The target was the transcription antitermination protein NusB from Aromatoleum aromaticum.

Target sequence: MSSKAARRRAREFALQGIYQWLLSANSMLLIEEHVSQVSGFDKADRELFISLLRGTLNNVDDLQAEFAPFIHRAVHELSPVERAILLLATHELKHNLDTPYRVIINEAIELAKSYGGTDGHRFVNGVLDKLATQLRVTEVSAGRS

Starting minibinder sequence: NTKKLSAKIYAALFNVGKIRKQGSPEELKEFYEQLKEFAEKVKDNPELYKAVKIAIKEVEEELKKQ

Structure prediction before any mutation:
Amino acid sequence: MSSKAARRRAREFALQGIYQWLLSANSMLLIEEHVSQVSGFDKADRELFISLLRGTLNNVDDLQAEFAPFIHRAVHELSPVERAILLLATHELKHNLDTPYRVIINEAIELAKSYGGTDGHRFVNGVLDKLATQLRVTEVSAGRS
Amino acid sequence: NTKKLSAKIYAALFNVGKIRKQGSPEELKEFYEQLKEFAEKVKDNPELYKAVKIAIKEVEEELKKQ
Repeated sequence: MSSKAARRRAREFALQGIYQWLLSANSMLLIEEHVSQVSGFDKADRELFISLLRGTLNNVDDLQAEFAPFIHRAVHELSPVERAILLLATHELKHNLDTPYRVIINEAIELAKSYGGTDGHRFVNGVLDKLATQLRVTEVSAGRS
Repeated sequence: NTKKLSAKIYAALFNVGKIRKQGSPEELKEFYEQLKEFAEKVKDNPELYKAVKIAIKEVEEELKKQ
């Protein structure tokens, strides 16, 4: 079992890879190679990084369709960092059912605070709170009581 | 080649928000000069050039606050 810090680094590097994919024509394999060479990558959970990056990039259109109803502008008008955070977090909410939804949302907020615009974390939080009510119905309902 | 240089530039662009929030005035100035060098290297890639120019403007605005 990897540490919380190693899992957090894996999310950061997955975000970086998704960001590169959104702005380039680079293949997923090339992106994996480039990100694996970034300083500090050896401290990340490599298995989680690969799962997050590939799971997200193989499903971009479906993931965007999940969160699009909760934004009030076109997906292509989002900043690339915020779009990448939403893609990553939507993938985790939909497919990583062993990870609590609050952990997924908190990690996405921290990424938005570190890499996004001044108020990007508030935007990300608002979208993911709504999305979780759809993708994690039972879990969210239990927490409300 | 040009795509490998592009990867380094995309990594730098990814970190704009972080350097603006956490960088010292000296780190911010060094990053600004690096972005200007990158802009010269990617003039033939319109999409990447535009992204680098936007980053340069954002870092300039942060430097004015210093």

Every structure described here, and every gain, loss or lack of change, was a computed estimate and not a measurement.

The first design carried F14L and ranked lower than the starting sequence, which remained the reference, the best design so far and the basis for the next. Phe14, in the binder's first helix, lay against Leu15, Gln16, Tyr19 and Tyr115 of the target. Leucine reached the same residues, so the contacts alone did not explain the loss, though the smaller side chain may have filled the space less well in this setting.

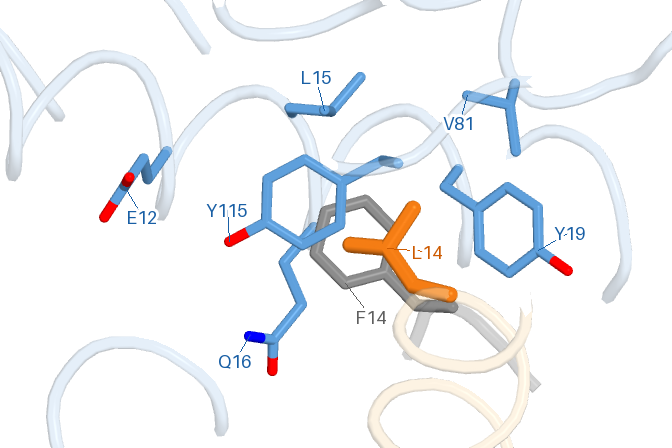
F14L is shown with the old side chain in gray, the new one in orange and target residues, including Leu15, Gln16, Tyr19 and Tyr115, in blue. Here and below, any dashes link polar atoms that lie close in one sampled model; the description keeps to bonds found in a majority of the models.

A7V, also in the first helix, left the ranking about the same. The binder's Ala7 rested on target His34, and valine kept that contact while extending to target Gln20. There was apparently room for a branched side chain but little benefit from it, and alanine stayed.

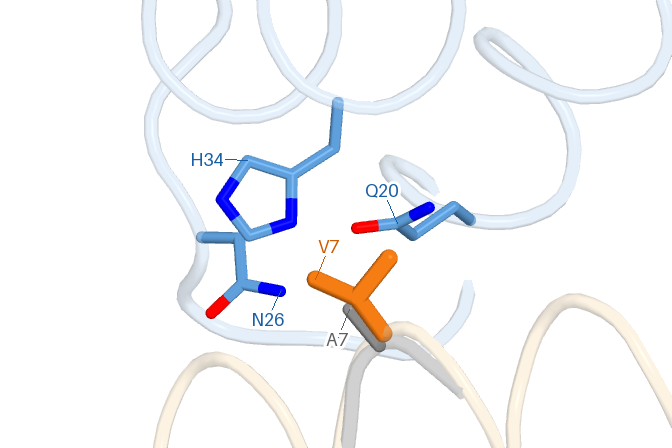
A7V is shown beside target Gln20, Asn26 and His34.

With K18R there was no appreciable predicted change. Lys18, farther along the same binder helix, leaned on target Tyr115, as did the arginine. Both are long and positively charged, and either can lay its chain against an aromatic ring, which probably made them interchangeable. The reference kept lysine.

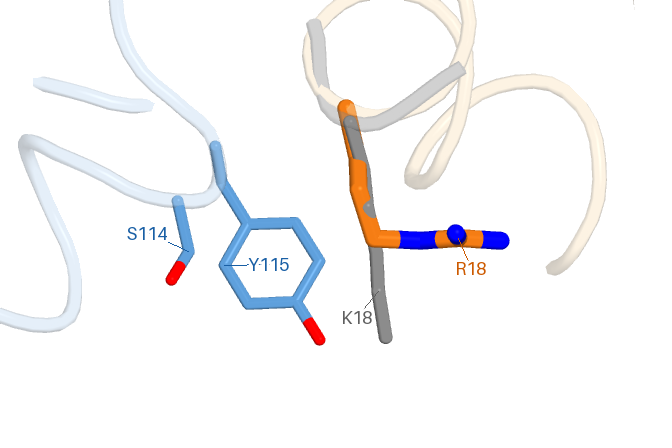
K18R appears with target Ser114 and Tyr115.

L13A+F14Y brought a large predicted loss. In the reference, binder Leu13 and Phe14 both met target Tyr19, but the new design could not be placed reliably on the target. Alanine removed much of a nonpolar side chain, while tyrosine added a hydroxyl that would be costly to bury without a partner. Either replacement could have been responsible, and neither was kept.

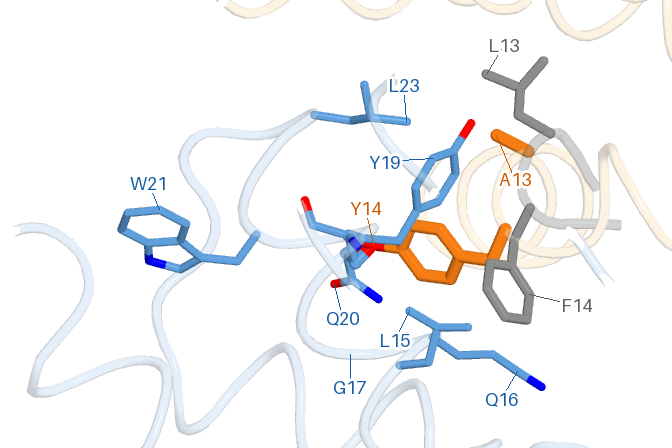
L13A+F14Y is shown with target residues including Leu15, Gln16, Tyr19, Gln20 and Leu23.

The design with A7D+F14Q ranked far lower than the reference. Binder Ala7 had touched target His34, and binder Phe14 had covered the patch around target Tyr19 and Tyr115. No dependable arrangement of the complex emerged after the change. Putting charged and polar groups where nonpolar ones had been plausibly made burial unfavorable, although the two effects could not be separated.

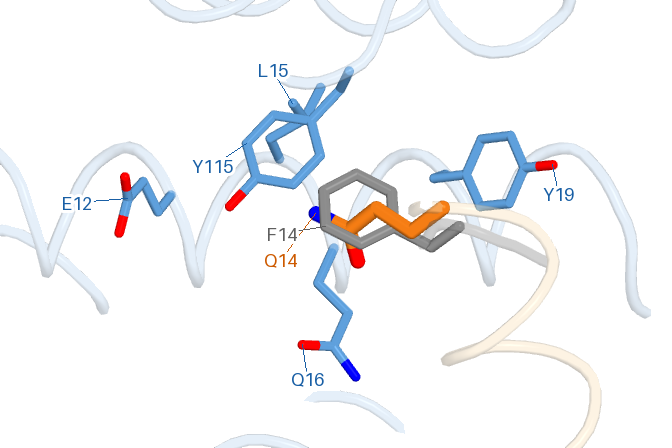
F14Q is shown near target Leu15, Gln16, Tyr19 and Tyr115.

Y10R produced a large predicted loss by itself. Tyr10, in the binder's first helix, had contacted target Gln20, Leu23 and Ser24 and formed a hydrogen bond to the backbone of that leucine. With arginine, the binder's position was too uncertain for contacts to be read. A long, charged side chain may have been a poor match for this uncharged part of the target.

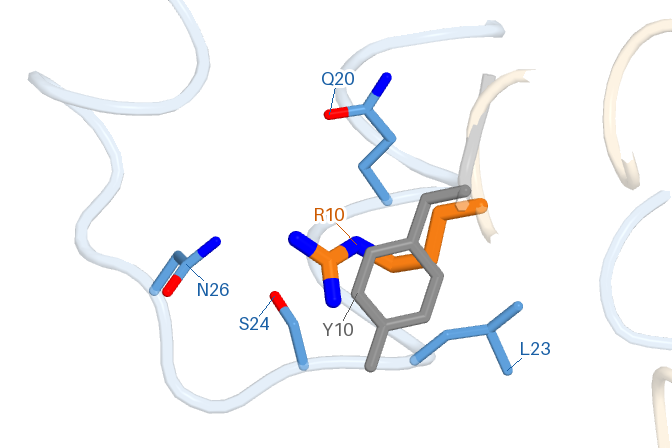
Y10R appears beside target Gln20, Leu23, Ser24 and Asn26.

Y10T, at the same position, produced a large predicted gain and became the reference. Threonine gave up the tyrosine's hydrogen bond and its contact with target Ser24, retained target Gln20 and Leu23, and added target Tyr19. Near the start of the helix, binder Lys3 now lay against target Asn26 and Leu30, with its backbone hydrogen-bonded to Asn26.

Those new contacts, about two helical turns from the replacement, suggested that the smaller side chain let the helix settle differently on the target. A bulky residue can make attractive contacts of its own while keeping its neighbors from making theirs.

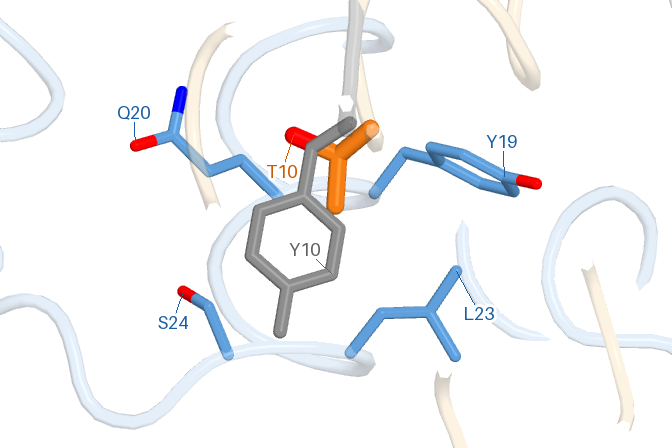
Y10T appears beside target Tyr19, Gln20, Leu23 and Ser24.

Built on the Thr10 reference, K3R+F14I ranked lower and was dropped. Arginine preserved the backbone hydrogen bond to target Asn26 and the contacts with Asn26 and Leu30, while isoleucine met the same target residues as phenylalanine. The contacts therefore offered no explanation. Isoleucine branches close to the backbone and may have fitted less comfortably, but its effect was not isolated.

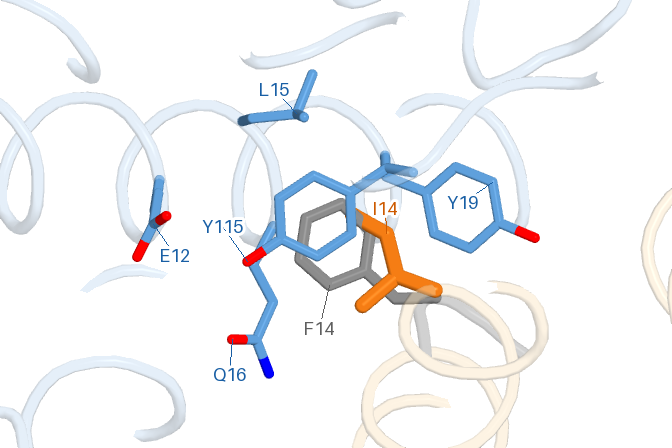
F14I is shown among target Leu15, Gln16, Tyr19 and Tyr115.

K3A+F14L gave a predicted gain, and both replacements entered the reference. Binder Ala3 lost the lysine's packing against target Asn26 and Leu30 but kept the hydrogen bond to Asn26, which came from the binder's backbone and needed no long side chain. Binder Leu14 touched target Gln16, Tyr19 and Tyr115 without reaching Leu15. Elsewhere, Asn45 in a binder loop gained a hydrogen bond to the backbone of target Leu23.

F14L alone had ranked lower in the starting sequence. Here alanine may have outweighed a cost from leucine, or leucine may have suited the helix better once Thr10 was present. The gain could be credited only to the pair.

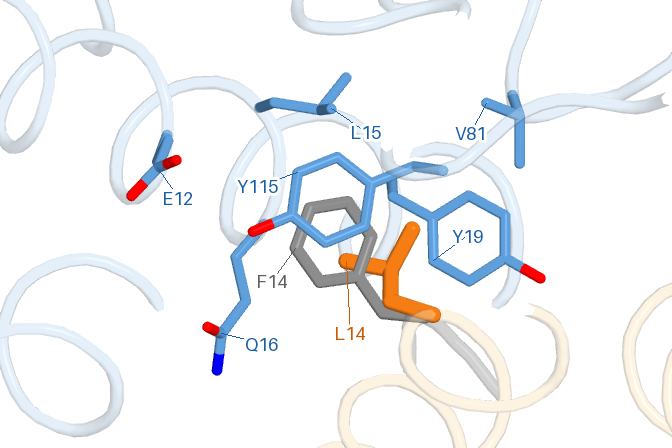
F14L is shown with target Leu15, Gln16, Tyr19, Val81 and Tyr115.

A51E, in the binder's third helix, ranked higher and was carried forward. Ala51 had only grazed target Leu23, whereas glutamate rested against both Leu23 and Pro80 of the target. Although glutamate ends in a charge, the methylene groups leading to it can pack against nonpolar neighbors. No salt bridge was identified, so the added reach was a plausible source of the gain.

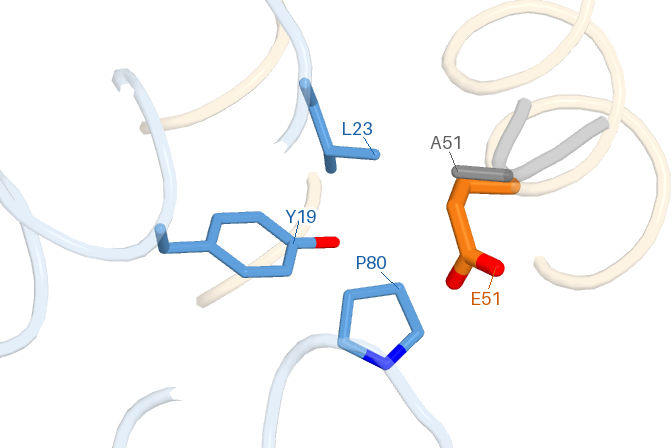
A51E is shown near target Tyr19, Leu23 and Pro80.

A11E was about neutral against this new reference and was not retained. Ala11, in the binder's first helix, made marginal contact with target Gln16, and glutamate lay more fully against it and reached target Val38. The extra packing may have been offset by the cost of drawing a charged group partly out of water.

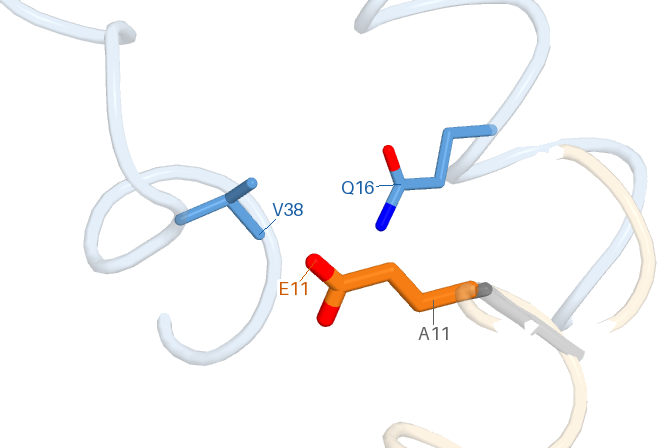
A11E appears with target Gln16 and Val38.

A predicted loss followed T10V, so threonine stayed. Both side chains contacted target Tyr19, Gln20 and Leu23. They are nearly the same shape, with valine carrying a methyl where threonine has a hydroxyl, so small size was evidently not all that mattered at binder position 10. The hydroxyl may have suited the polar surroundings of target Gln20, although no hydrogen bond from it to the target was identified.

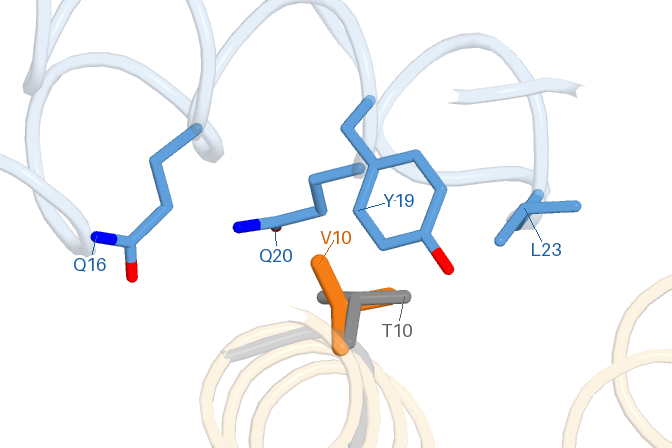
T10V is shown among target Gln16, Tyr19, Gln20 and Leu23.

The Q22E+K29L design ranked about level with the reference and was set aside. Binder positions 22 and 29, in the first and second helices, had no consistent contact with the target before or after. The pair made the binder's net charge more negative, but at these sites that seemed to matter little.

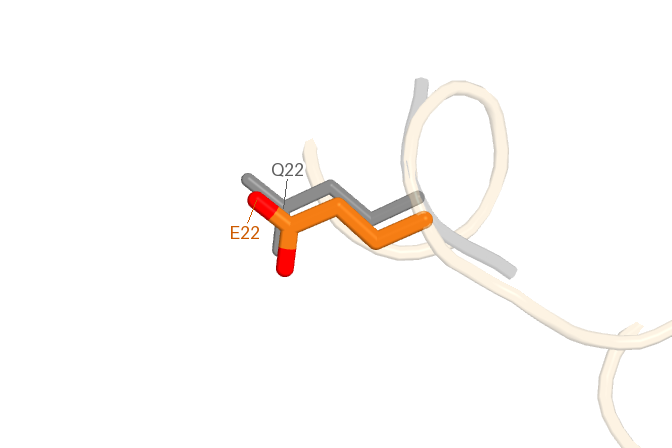
Q22E is shown with no target residue near enough to be drawn.

G17M+E47I resulted in a predicted loss. Gly17, in the binder's first helix, had made no lasting contact, and methionine stretched to target Val81 and Tyr115. In the third helix, isoleucine pressed against target Leu23, which binder Glu47 had only brushed. More nonpolar contact was thus no guarantee of a better design. Methionine might have crowded the interface, or losing the glutamate might have carried a cost; neither replacement was kept.

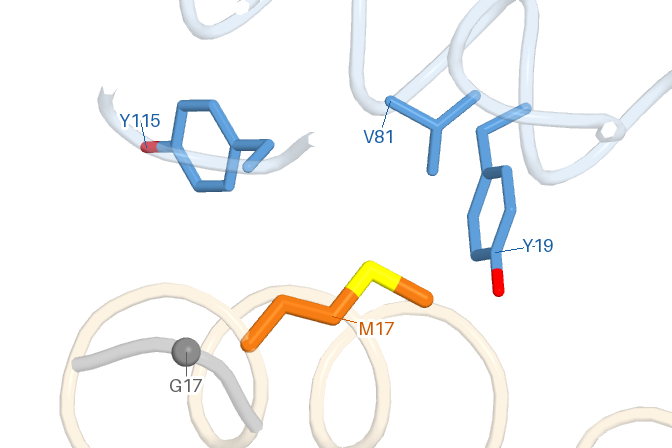
G17M appears near target Tyr19, Val81 and Tyr115.

The ranking hardly moved with I54K. Ile54, in the binder's third helix, did not regularly meet the target, and lysine only skimmed target Ser79. The position probably lay at the rim of the interface, where a charge could remain in water. The reference kept isoleucine.

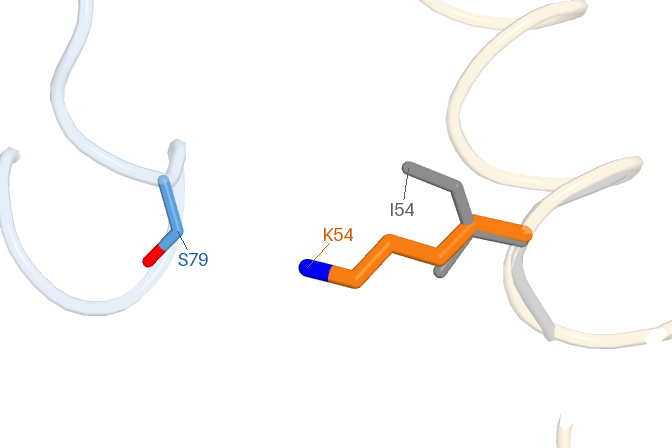
I54K is shown beside target Ser79.

A3P+S6A yielded neither a clear predicted gain nor a loss and was not adopted. Proline at binder position 3 maintained the backbone hydrogen bond to target Asn26 and added contact with target Leu30. Binder position 6 touched target Ser24 and Asn26 only lightly, as serine or as alanine. Proline usually disrupts the middle of a helix but is often accepted in its first turn, which may explain the tolerance here.

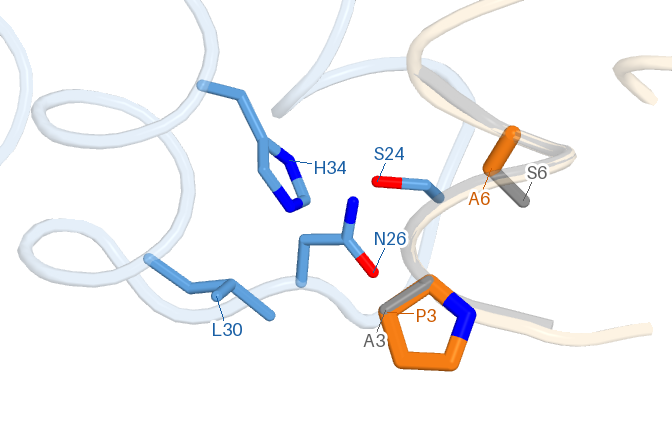
A3P+S6A is shown with target Ser24, Asn26, Leu30 and His34.

With A3V+E51L, the design ranked far lower, leaving the reference in place. Binder Val3 kept the backbone hydrogen bond and added packing against target Asn26, Leu30 and His34. Binder Leu51 still met target Leu23 but no longer Pro80. Other binder residues changed their contacts too: Ser6 formed a hydrogen bond to target Asn26, Glu47 settled against target Leu23, and Asn45 lost its hydrogen bond to that leucine's backbone.

Such scattered changes suggested a shift in how the binder sat, with the new contacts failing to repay the lost ones. Either replacement, or both, could have caused it.

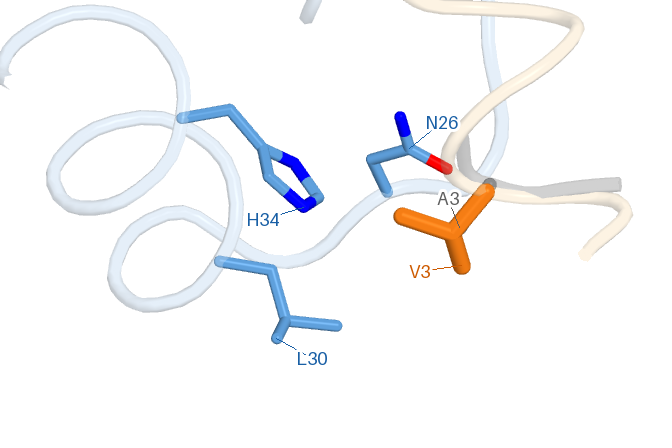
A3V appears beside target Asn26, Leu30 and His34.

T10Y+L14I led to a large predicted loss and was discarded. The restored tyrosine exchanged contact with target Tyr19 for Ser24, while isoleucine added target Leu15 to the leucine's partners. The backbone of binder Ala3 now bonded to target His34 instead of Asn26, and binder Leu48 lost its packing against target Leu23. This agreed with the idea that a bulky residue at position 10 displaced the helix, though isoleucine at position 14 had also appeared in an earlier lower-ranking pair and may have contributed.

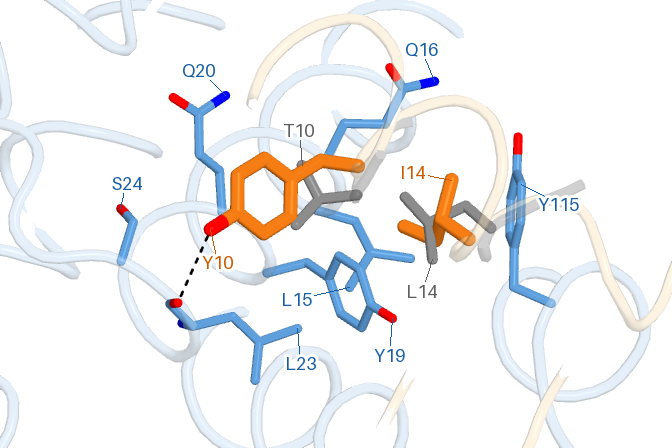
T10Y+L14I is shown with target Leu15, Gln16, Tyr19, Gln20, Leu23, Ser24 and Tyr115.

S6A on its own ranked about the same as the reference, which kept serine. Either residue at this first-helix position made only glancing contact with target Ser24 and Asn26, so the hydroxyl appeared dispensable. The result also suggested that the neutral outcome of A3P+S6A had not concealed two opposing effects.

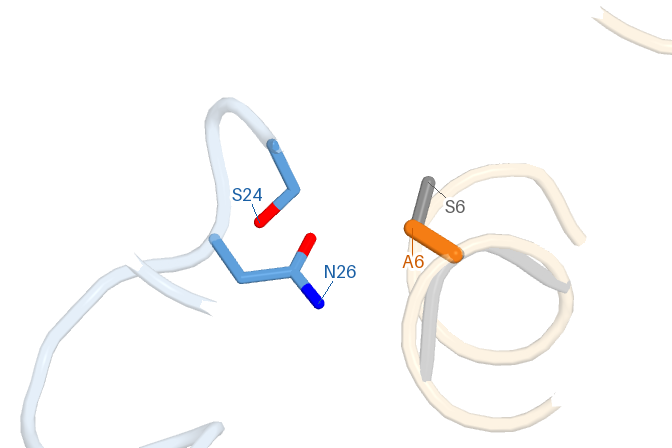
S6A appears beside target Ser24 and Asn26.

The best design overall carried K3A+Y10T+F14L+A51E. It ranked far higher than the start, and its interface was predicted with confidence.

Final sequence: NTAKLSAKITAALLNVGKIRKQGSPEELKEFYEQLKEFAEKVKDNPELYKEVKIAIKEVEEELKKQ

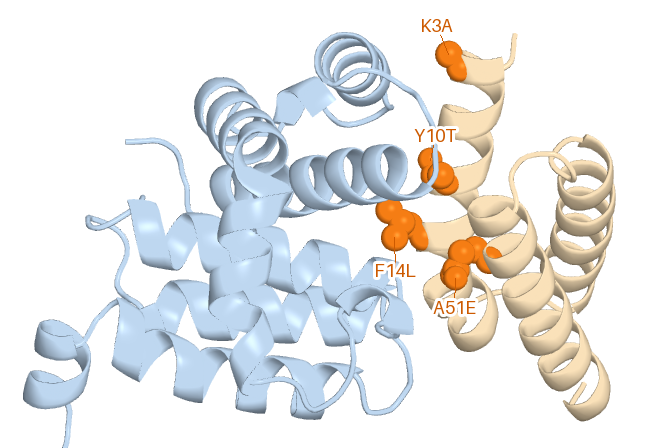
The whole final complex is shown with the target in pale blue, the binder in pale orange and the side chains that differ from the start as orange spheres.

The predictions favored a binder whose first helix presented compact side chains to NusB. The clearest preference was for small, polar threonine at binder position 10, against target Tyr19, Gln20 and Leu23. Beside it, nonpolar Leu13 and Leu14 of the binder covered target Tyr19, with Leu14 also meeting Gln16 and Tyr115, although leucine came out ahead of phenylalanine only together with Ala3 and Thr10. Binder position 7 accepted alanine or valine against target His34, and position 3 accepted alanine or proline while its backbone bonded to target Asn26. Binder Asn45, Leu48 and Glu51 gathered around target Leu23, and the predictions preferred glutamate at position 51, where it also reached target Pro80.

The predictions argued against tyrosine, arginine or valine at binder position 10. With less certainty, because the replacements came in pairs, they also disfavored shortening binder Leu13, placing aspartate at position 7, using tyrosine, glutamine or isoleucine at position 14, and adding nonpolar bulk through G17M+E47I or A3V+E51L. Replacements at the rim or away from the target made little difference, and additional contacts were no reliable sign of a predicted gain.